Student: The target is an antibiotic biosynthesis monooxygenase from Pseudomonadota, possibly just one domain of it.

Target sequence: MAIKFIVAVITAESGHADVVQKTLEAAVPVVRQEPGCLQYELHHDQSKPGRFVMVEQWQDAEALKLHSEAPAFRQLSGVLNGRASLDILDLAKIV

Starting nanobody, numbered sequentially along the chain: QVQLVESGGGLVQAGGSLRLSCAASGYISSISTMGWYRQAPGKERELVAGIGGDGSSTYYADSVKGRFTISRDNAKNTVYLQMNSLKPEDTAVYYCAAKDYTGSGYSYWGQGTQVTVSS

Predicted structure:
């Protein structure tokens, strides 16, 4: 089973950067304890205020599916809806 | 320091069952999520099953769903893998692993226990 490499780019709408950041920060420790989570690291884009990047690895597609159905993700998605845009990069490792 | 010690591996005929145990000791307050990896000859190590600290979240690889069950007894700091309907392709070294509270991914590892399934 191939490890899933994900980069999620979260861009907060004007006036929402603080709540978006705090929501993402709160999710990190919970998501990291998901058994199929291998990496979940939150970054701020230093050149773009209010743009955040989550660097993720998941054991396989099933682990990622379970994450998408988990209460922590549903909660995060609910807060981000209307406050941020989300761009998911589903990556295949070349080297 | 956290130590993970596996037991319960062995030789079994196809269709049989084994129960693996992983006892955690040392500074166990620093770990929560635990799991079982396996590594077959010539293959990369894969997460077979995982369980959250309170026992409510589980993960199973597709190849073992319905046959393997992970559980934990937090009073004994022990995680179990009940392996039923074993197949020759389940032959591997099985490693207990644990996540620390602050890290994503598994950072503590046992020495491994051999499981061999004969046809």
């Amino acid at each position: 089973m191939a490890i899933k490499f994900i980069v999620a780019v979260i861009t907060a709408e004007s006036g929402h950067a603080d709540v978006v950041q705090k929501t993402l920060e709160a999710a990190v420790p919970v998501v990291r304890q998901e058994p199929g989570c291998l990496q979940y690291e939150l970054h701020h884009d230093q050149s773009k205020p209010g743009r955040f990047v989550m660097v993720e690895q998941w054991q396989d597609a099933e682990a990622l599916k379970l994450h998408s159905e988990a209460p922590a993700f549903r909660q995060l998605s609910g807060v981000l809806n209307g406050r941020a845009s989300l761009d998911i990069l589903d990556l295949a490792k070349i080297v | 320091q956290v130590q993970l010690v596996e037991s319960g591996g062995g030789l079994v005929q196809a269709g049989g069952s084994l129960r693996l145990s992983c006892a955690a000791s040392g500074y166990i307050s620093s770990i929560s999520t635990m799991g079982w990896y396996r590594q077959a000859p010539g293959k990369e190590r894969e997460l077979v099953a995982g369980i959250g600290g309170d026992g409510s979240s589980t993960y199973y690889a597709d190849s073992v769903k319905g046959r393997f069950t992970i559980s934990r007894d937090n009073a004994k700091n022990t995680v179990y893998l009940q392996m039923n309907s074993l197949k020759p392709e389940d032959t591997a070294v099985y490693y207990c692993a644990a996540k620390d509270y602050t890290g994503s991914g598994y950072s503590y590892w046992g020495q491994g226990t051999q499981v061999t399934v004969s046809s």

Tutor: Every structure and outcome here is a computed prediction, with no laboratory measurement behind it.

Student: What does T33L+T58V+K99L do to the nanobody? T33 in CDR1 hydrogen bonds to target Q33 and rests against P35. T58 in CDR2 grazes target L66, and K99 in CDR3 hydrogen bonds to the target backbone at R32, E34 and C37.

Tutor: It is predicted to destabilize the complex severely, leaving no reliable pose. Leucine cannot make the side-chain hydrogen bonds of threonine or lysine, which is a plausible cause, though the mutations aren't separated here.

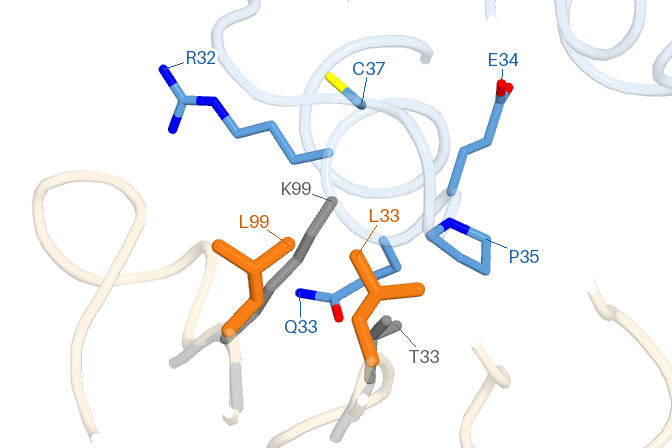
K99L and T33L overlaid on the earlier pose near target R32, Q33, E34, P35 and C37, with old side chains gray, new ones orange and target residues blue. These views use one predicted model apiece and draw its polar contacts as dashes; the description keeps to bonds found in a majority of the models.

Student: What about G105R? That CDR3 glycine only brushes target L38.

Tutor: This mutant is predicted to stabilize the complex, and it becomes the reference. The arginine itself still hardly reaches L38. However, the backbone of nanobody G103 now hydrogen bonds to target Q33, and S104 settles against target C37 and L38. Replacing a flexible glycine may help the loop hold a shape that suits its neighbors.

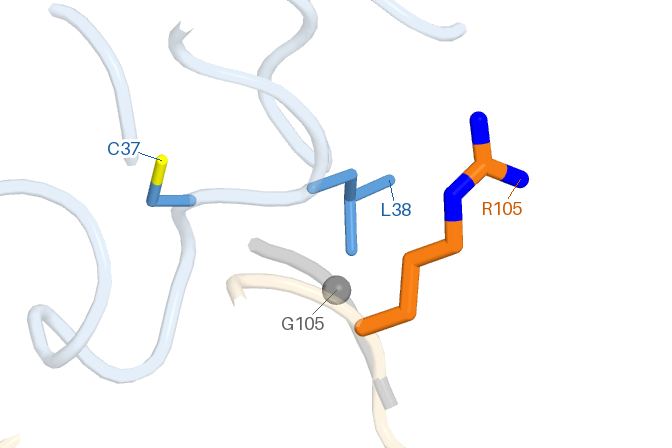
G105R beside target C37 and L38.

Student: And S32M+T33H+Y59H? Nanobody S32 skims target Q33, where T33 makes its hydrogen bonds. Y59 in CDR2 lies against target Q59, D60, E62 and A63, and hydrogen bonds to D60.

Tutor: The prediction is a large destabilization, without a dependable pose. Histidine may be too bulky for the threonine's place and too short to reproduce the tyrosine's bond, but any of the three could be responsible.

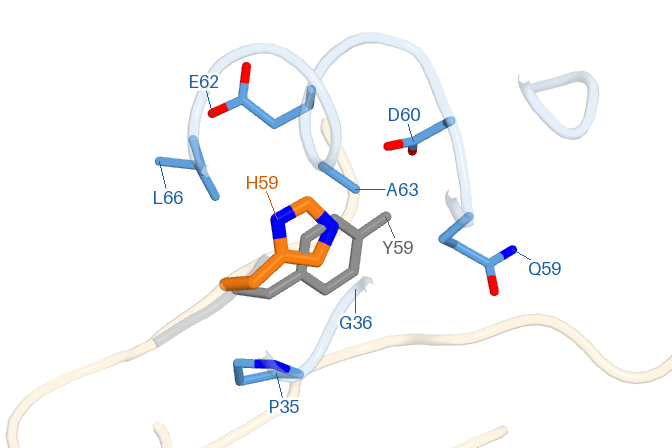
Y59H overlaid on the earlier pose, near target Q59, D60, E62 and A63.

Student: What happens with T33V alone, given the threonine's bonds to target Q33 and its contact with P35?

Tutor: That is predicted to destabilize the complex. Valine still sits against Q33 and P35, but the hydrogen bonds disappear. The backbones of nanobody D100 and G103 also lose their bonds to Q33, and S104 leaves target C37. Valine has nearly threonine's shape with a methyl in place of the hydroxyl, so that hydroxyl probably helps organize the network around Q33.

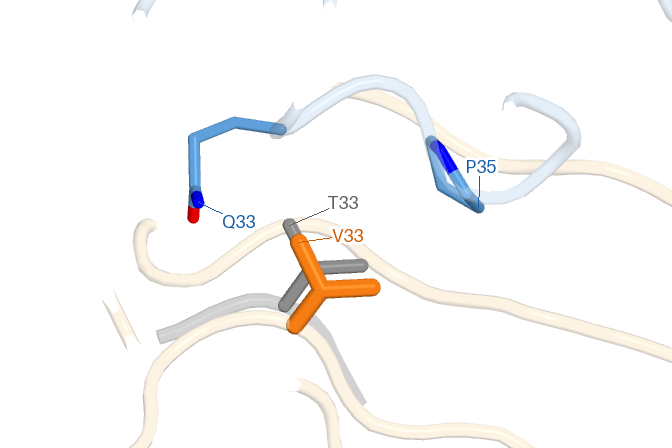
T33V with target Q33 and P35.

Student: How does I51F+Y101D+T102S fare? I51 in CDR2 is at the edge of target P35. In CDR3, Y101 and T102 use their backbones to hydrogen bond to target Q33 and R32, respectively.

Tutor: The complex is predicted to be greatly destabilized, and no trustworthy pose emerges. Backbone bonds need no particular side chain, so the contacts don't explain this. Added bulk at 51 or negative charge at 101 might disturb the loops.

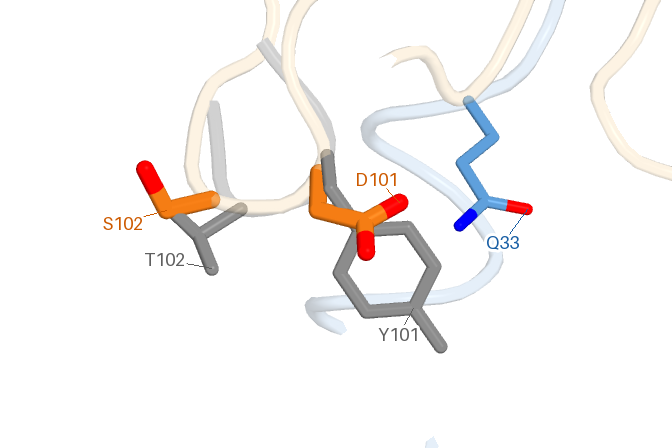
T102S and Y101D near target Q33.

Student: Then what about T102S by itself, where the backbone bonds to target R32?

Tutor: Predicted stability is essentially unchanged. Serine keeps that bond, so the threonine's methyl seems dispensable. This points toward I51F, Y101D or the combination as the trouble in the previous mutant.

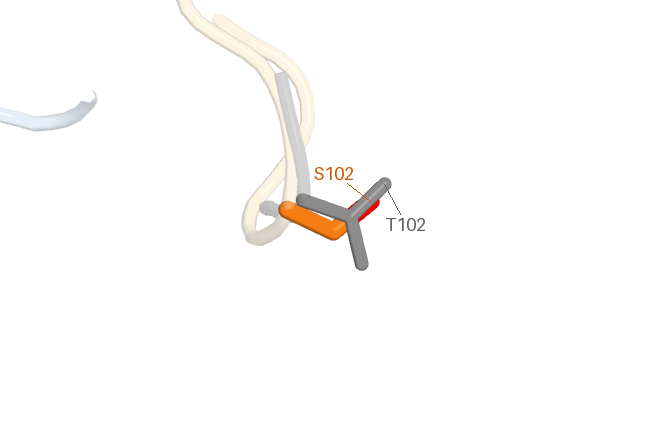
T102S, with no target residue close enough to be drawn.

Student: What does S57V+T58L+D100L do? Nanobody S57 and T58 lightly touch target P35, T58 also grazes L66, and the D100 backbone bonds to target Q33.

Tutor: It is predicted to destabilize the complex strongly. V57 gains contact with target E34 and P35, and L58 just reaches L66, but L100 has no lasting contact. Nanobody T33 also loses part of its bonding to Q33, and Y59 comes away from target Q59. The new hydrophobic contact apparently cannot offset the disrupted polar network.

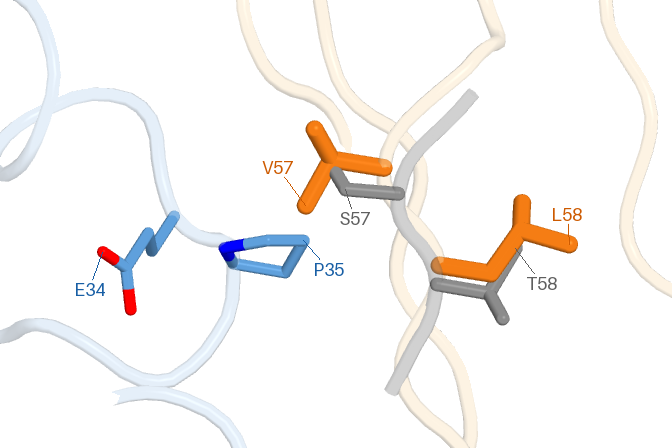
S57V and T58L near target E34 and P35.

Student: And G103S? This CDR3 glycine has a backbone hydrogen bond to target Q33.

Tutor: Stability is predicted to stay about the same, so the reference stands. The bond survives, although nanobody T33 no longer presses against Q33. There appears to be room for a small side chain, with nothing gained by it.

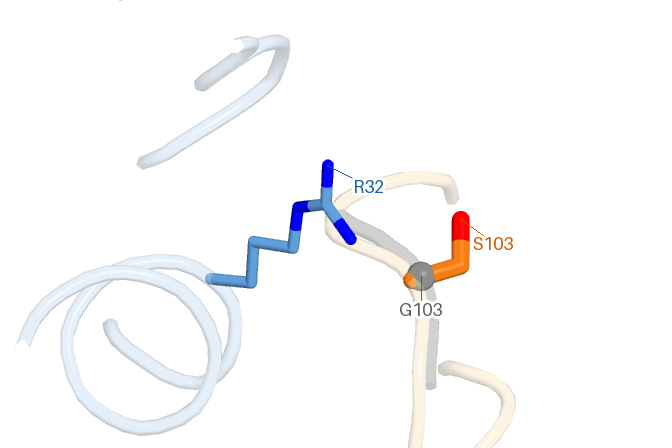
G103S near target R32.

Student: What about Y106M? This CDR3 tyrosine lies against target P35 and hydrogen bonds to its backbone.

Tutor: Here the prediction is destabilization. Methionine finds no persistent contact, and new contact between nanobody R105 and target L38 doesn't compensate. Tyrosine probably suits this spot because its ring can cover the proline while its hydroxyl reaches the backbone.

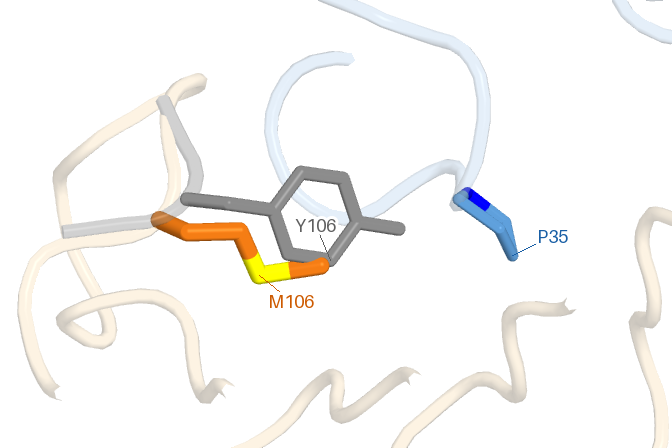
Y106M beside target P35.

Student: Suppose that same tyrosine against P35 is changed by Y106L?

Tutor: Leucine is predicted to destabilize the complex heavily, with no credible pose. Being hydrophobic seems insufficient here. Methionine's flexibility might explain its milder effect, but neither offers a ring or hydroxyl.

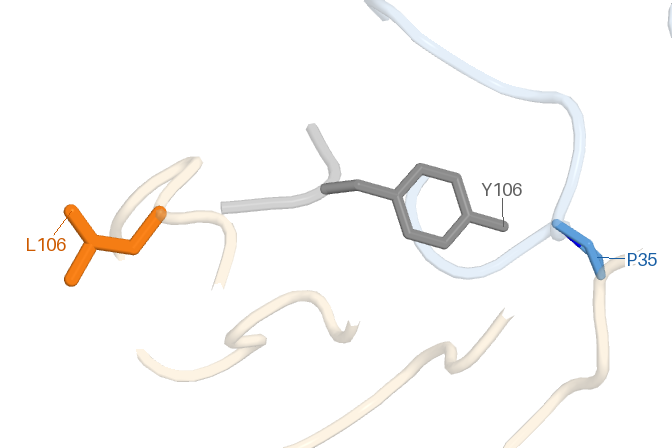
Y106L overlaid on the earlier pose beside target P35.

Student: And Y106G, which removes the side chain facing P35?

Tutor: Again a large predicted destabilization, and the pose is unresolved. Glycine has no side chain to clash, which suggests that losing the tyrosine's interactions is costly in itself.

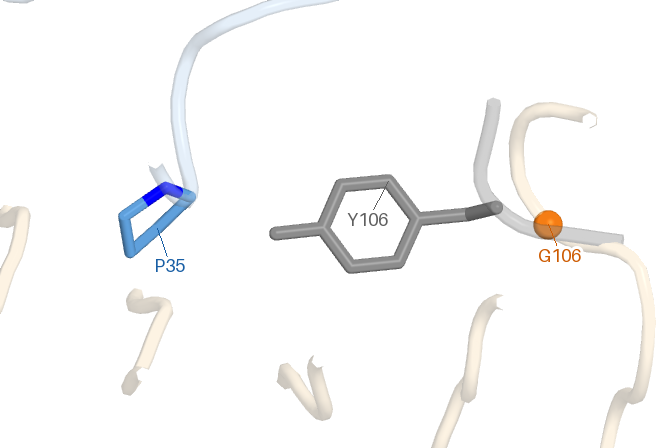
Y106G overlaid on the earlier pose next to target P35.

Student: How about G50S+Y59M+Y106I? G50 in CDR2 barely meets target P35, Y59 covers the target's Q59 to A63 stretch and bonds to D60, and Y106 holds P35.

Tutor: The mutant is predicted to destabilize the complex sharply and has no reliable placement. Given the single mutants at 106, losing that tyrosine could be enough, so we learn little about the other mutations.

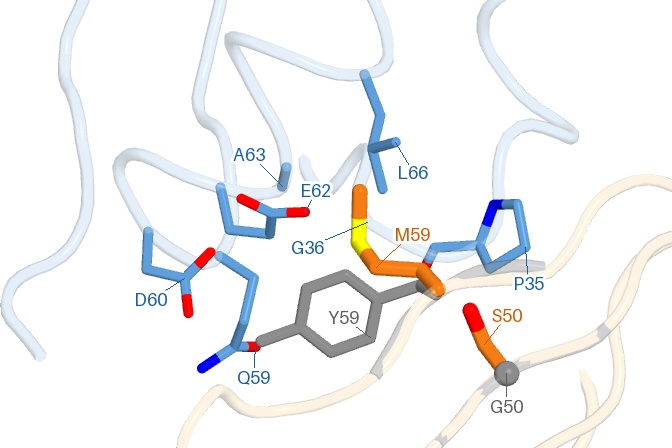
Y59M and G50S overlaid on the earlier pose, near target P35, Q59, D60, E62 and A63.

Student: What of G50S+D100L+T102D? G50 grazes target P35, while the D100 and T102 backbones bond to target Q33 and R32.

Tutor: A major destabilization is predicted, with no dependable pose. D100L also appears in an earlier strongly destabilized mutant, so the aspartate may support the CDR3 shape. It is never changed alone, however, and G50S and T102D remain suspects.

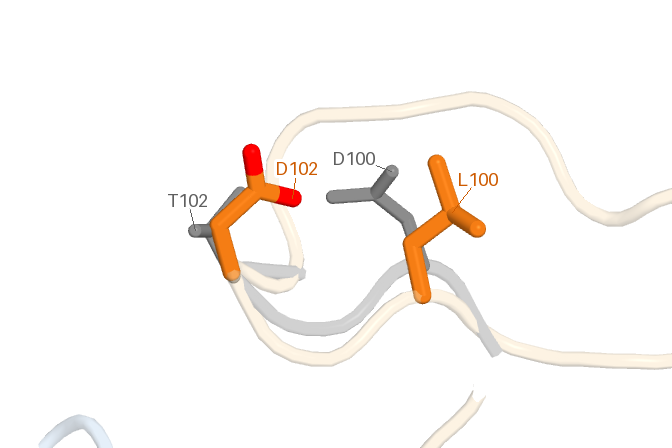
T102D and D100L, with no target residue near enough to be drawn.

Student: And G50K+Y59H+D100N? Those positions respectively brush target P35, cover the patch around target D60, and make a backbone bond to target Q33.

Tutor: Together they are predicted to destabilize the complex greatly, and the nanobody cannot be placed with certainty. A long lysine may not fit where glycine sits near P35, though the other mutations could matter as much.

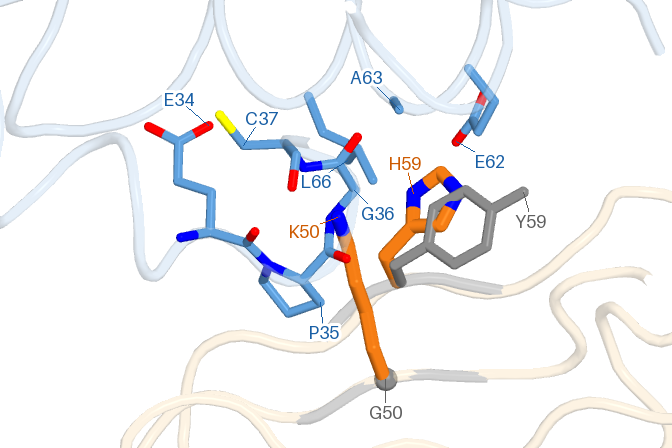
Y59H and G50K overlaid on the earlier pose, near target E34, P35, G36, E62 and A63.

Student: What happens with S32G+Y59L+Y101L? Nanobody S32 skims target Q33, Y59 lies over Q59 to A63 with its bond to D60, and the Y101 backbone bonds to Q33.

Tutor: Predicted stability hardly moves. L59 gives up D60 but nestles against target P35, Q59, E62 and A63. G32 and L101 only graze Q33, and nanobody S104 loses contact with target C37. In this combination, neither tyrosine's hydrogen bond is essential, and nonpolar packing may suffice at 59. The reference stays.

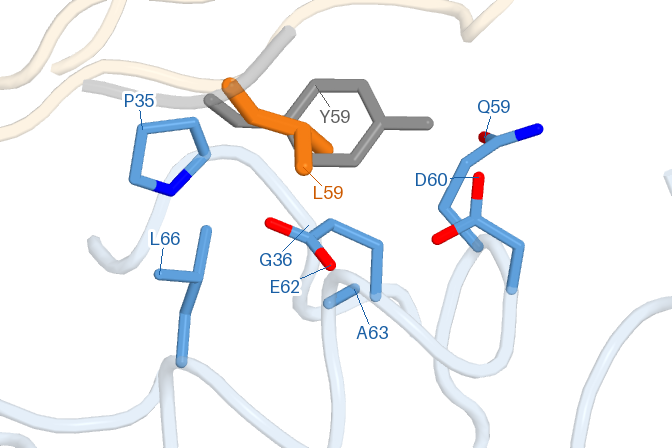
Y59L among target P35, Q59, D60, E62 and A63.

Student: What about Y101F+T102S+S104A? The first two have backbone bonds to target Q33 and R32. S104 sits against target R32, C37, L38 and Q39, and hydrogen bonds to the backbone of L38 and Q39.

Tutor: This is predicted to leave stability much as it is, so it isn't carried forward. F101 and S102 retain their backbone bonds. A104 keeps the packing without the serine's hydrogen bonds, suggesting that a compact fit matters more there than a hydroxyl.

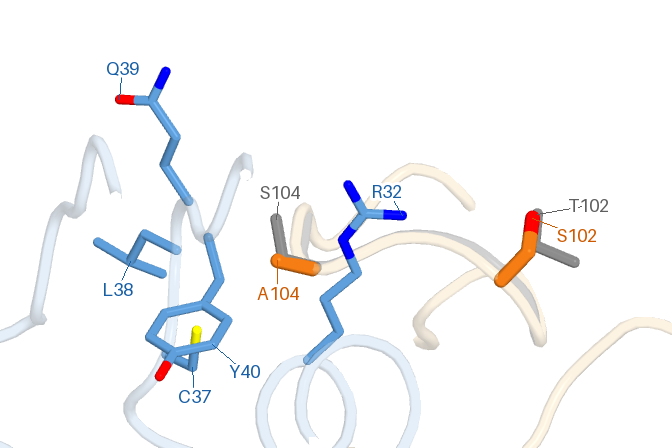
S104A and T102S near target R32, C37, L38, Q39 and Y40.

Student: How does K99Y do? The lysine bonds to the target backbone at R32, E34 and C37.

Tutor: This mutation alone is predicted to destabilize the complex drastically, with no convincing pose. Lysine's slender chain likely delivers its positive ammonium group to a cluster of backbone carbonyls. Neither tyrosine nor the earlier leucine can reproduce that arrangement.

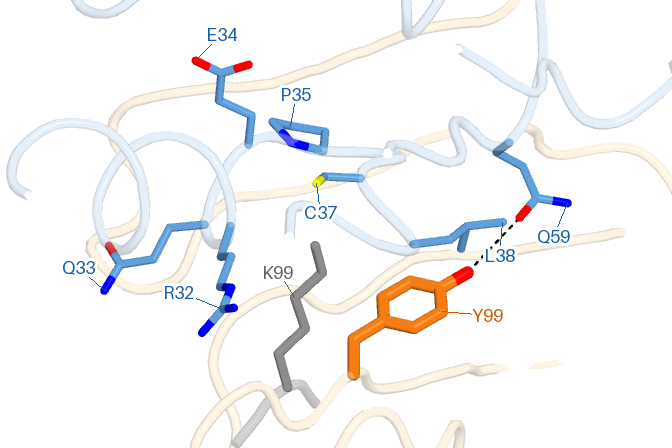
K99Y near target R32, Q33, E34, P35 and C37.

Student: And S32Q+S104Q+Y106R? Nanobody S32 brushes target Q33, S104 tucks against R32 and C37 to Q39, and Y106 rests on and bonds to P35.

Tutor: The predicted destabilization is large, and the pose is uncertain. Glutamine may crowd the space at 104, but the loss of Y106 could account for the result without that.

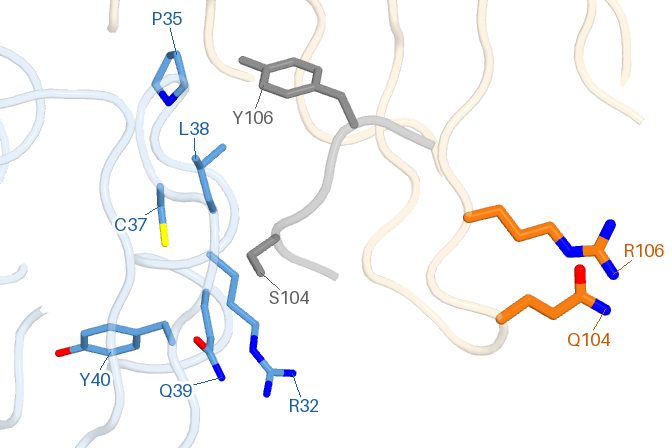
S104Q and Y106R overlaid on the earlier pose, near target R32, P35, C37, L38 and Q39.

Student: What does G52N+T58I+S104A do? In CDR2, G52 grazes target P35, and T58 grazes P35 and L66. S104 packs against target R32 and C37 to Q39, with hydrogen bonds to that backbone.

Tutor: It is predicted to stabilize the complex and becomes the reference. N52 lightly touches target Q33 and P35, I58 keeps the same faint contacts, and A104 preserves the packing. Framework K65 gains contact with target E62. S104A is part of an earlier neutral mutant, so the CDR2 mutations may contribute, but none is isolated and the contacts don't clearly explain the gain.

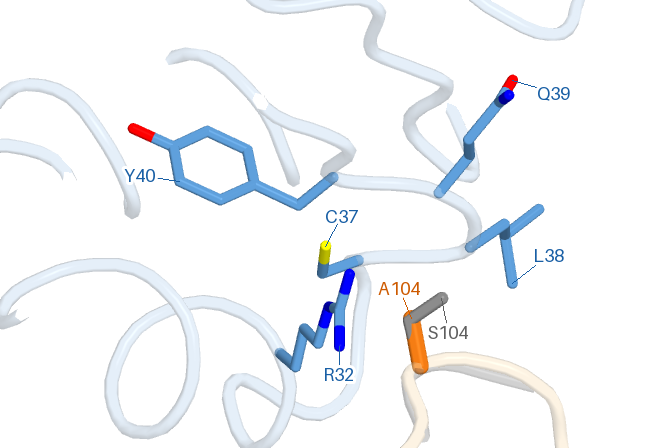
S104A against target R32, C37, L38, Q39 and Y40.

Student: Which design is best overall?

Tutor: That one, carrying G52N+T58I+S104A+G105R. It is predicted to form a far more stable complex than the starting nanobody, with a confidently modelled interface.

Final sequence: QVQLVESGGGLVQAGGSLRLSCAASGYISSISTMGWYRQAPGKERELVAGINGDGSSIYYADSVKGRFTISRDNAKNTVYLQMNSLKPEDTAVYYCAAKDYTGARYSYWGQGTQVTVSS

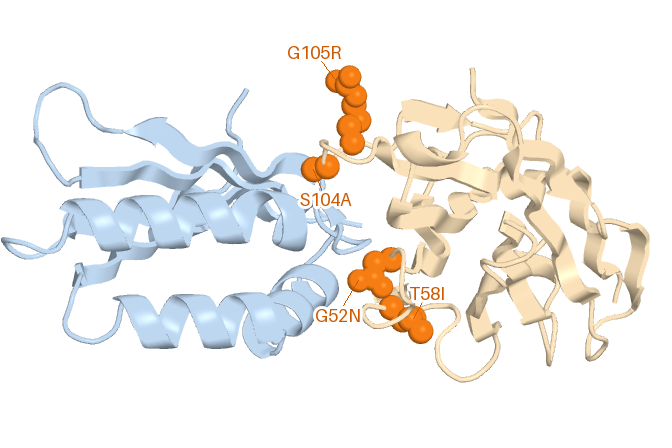
The whole final complex, with the target pale blue, the nanobody pale orange and side chains that differ from the start as orange spheres.

Student: So what does this target want from a binder?

Tutor: The predictions favor a precise grip on the target's R32 to Q39 stretch, centered on Q33 and P35. Three nanobody side chains have the clearest support from single mutants. Threonine at 33 supplies a small hydrogen-bonding group for Q33, lysine at 99 reaches the backbone of R32, E34 and C37, and tyrosine at 106 both covers P35 and bonds to it.

Nanobody positions 100 to 103 bond to target R32 and Q33 through their backbones, so loop shape probably matters most there, and conservative changes at 101 to 103 are tolerated. A small serine or alanine suits 104, and arginine is favored over glycine at 105, seemingly indirectly. On the neighboring target patch from Q59 to A63, tyrosine or possibly leucine at 59 provides packing, while nanobody K65 forms a salt bridge with target E62.

The predictions argue against replacing T33, K99 or Y106, even with a similarly shaped or hydrophobic side chain. Changes at G50 and D100 also call for caution, although that evidence comes only from combined mutations.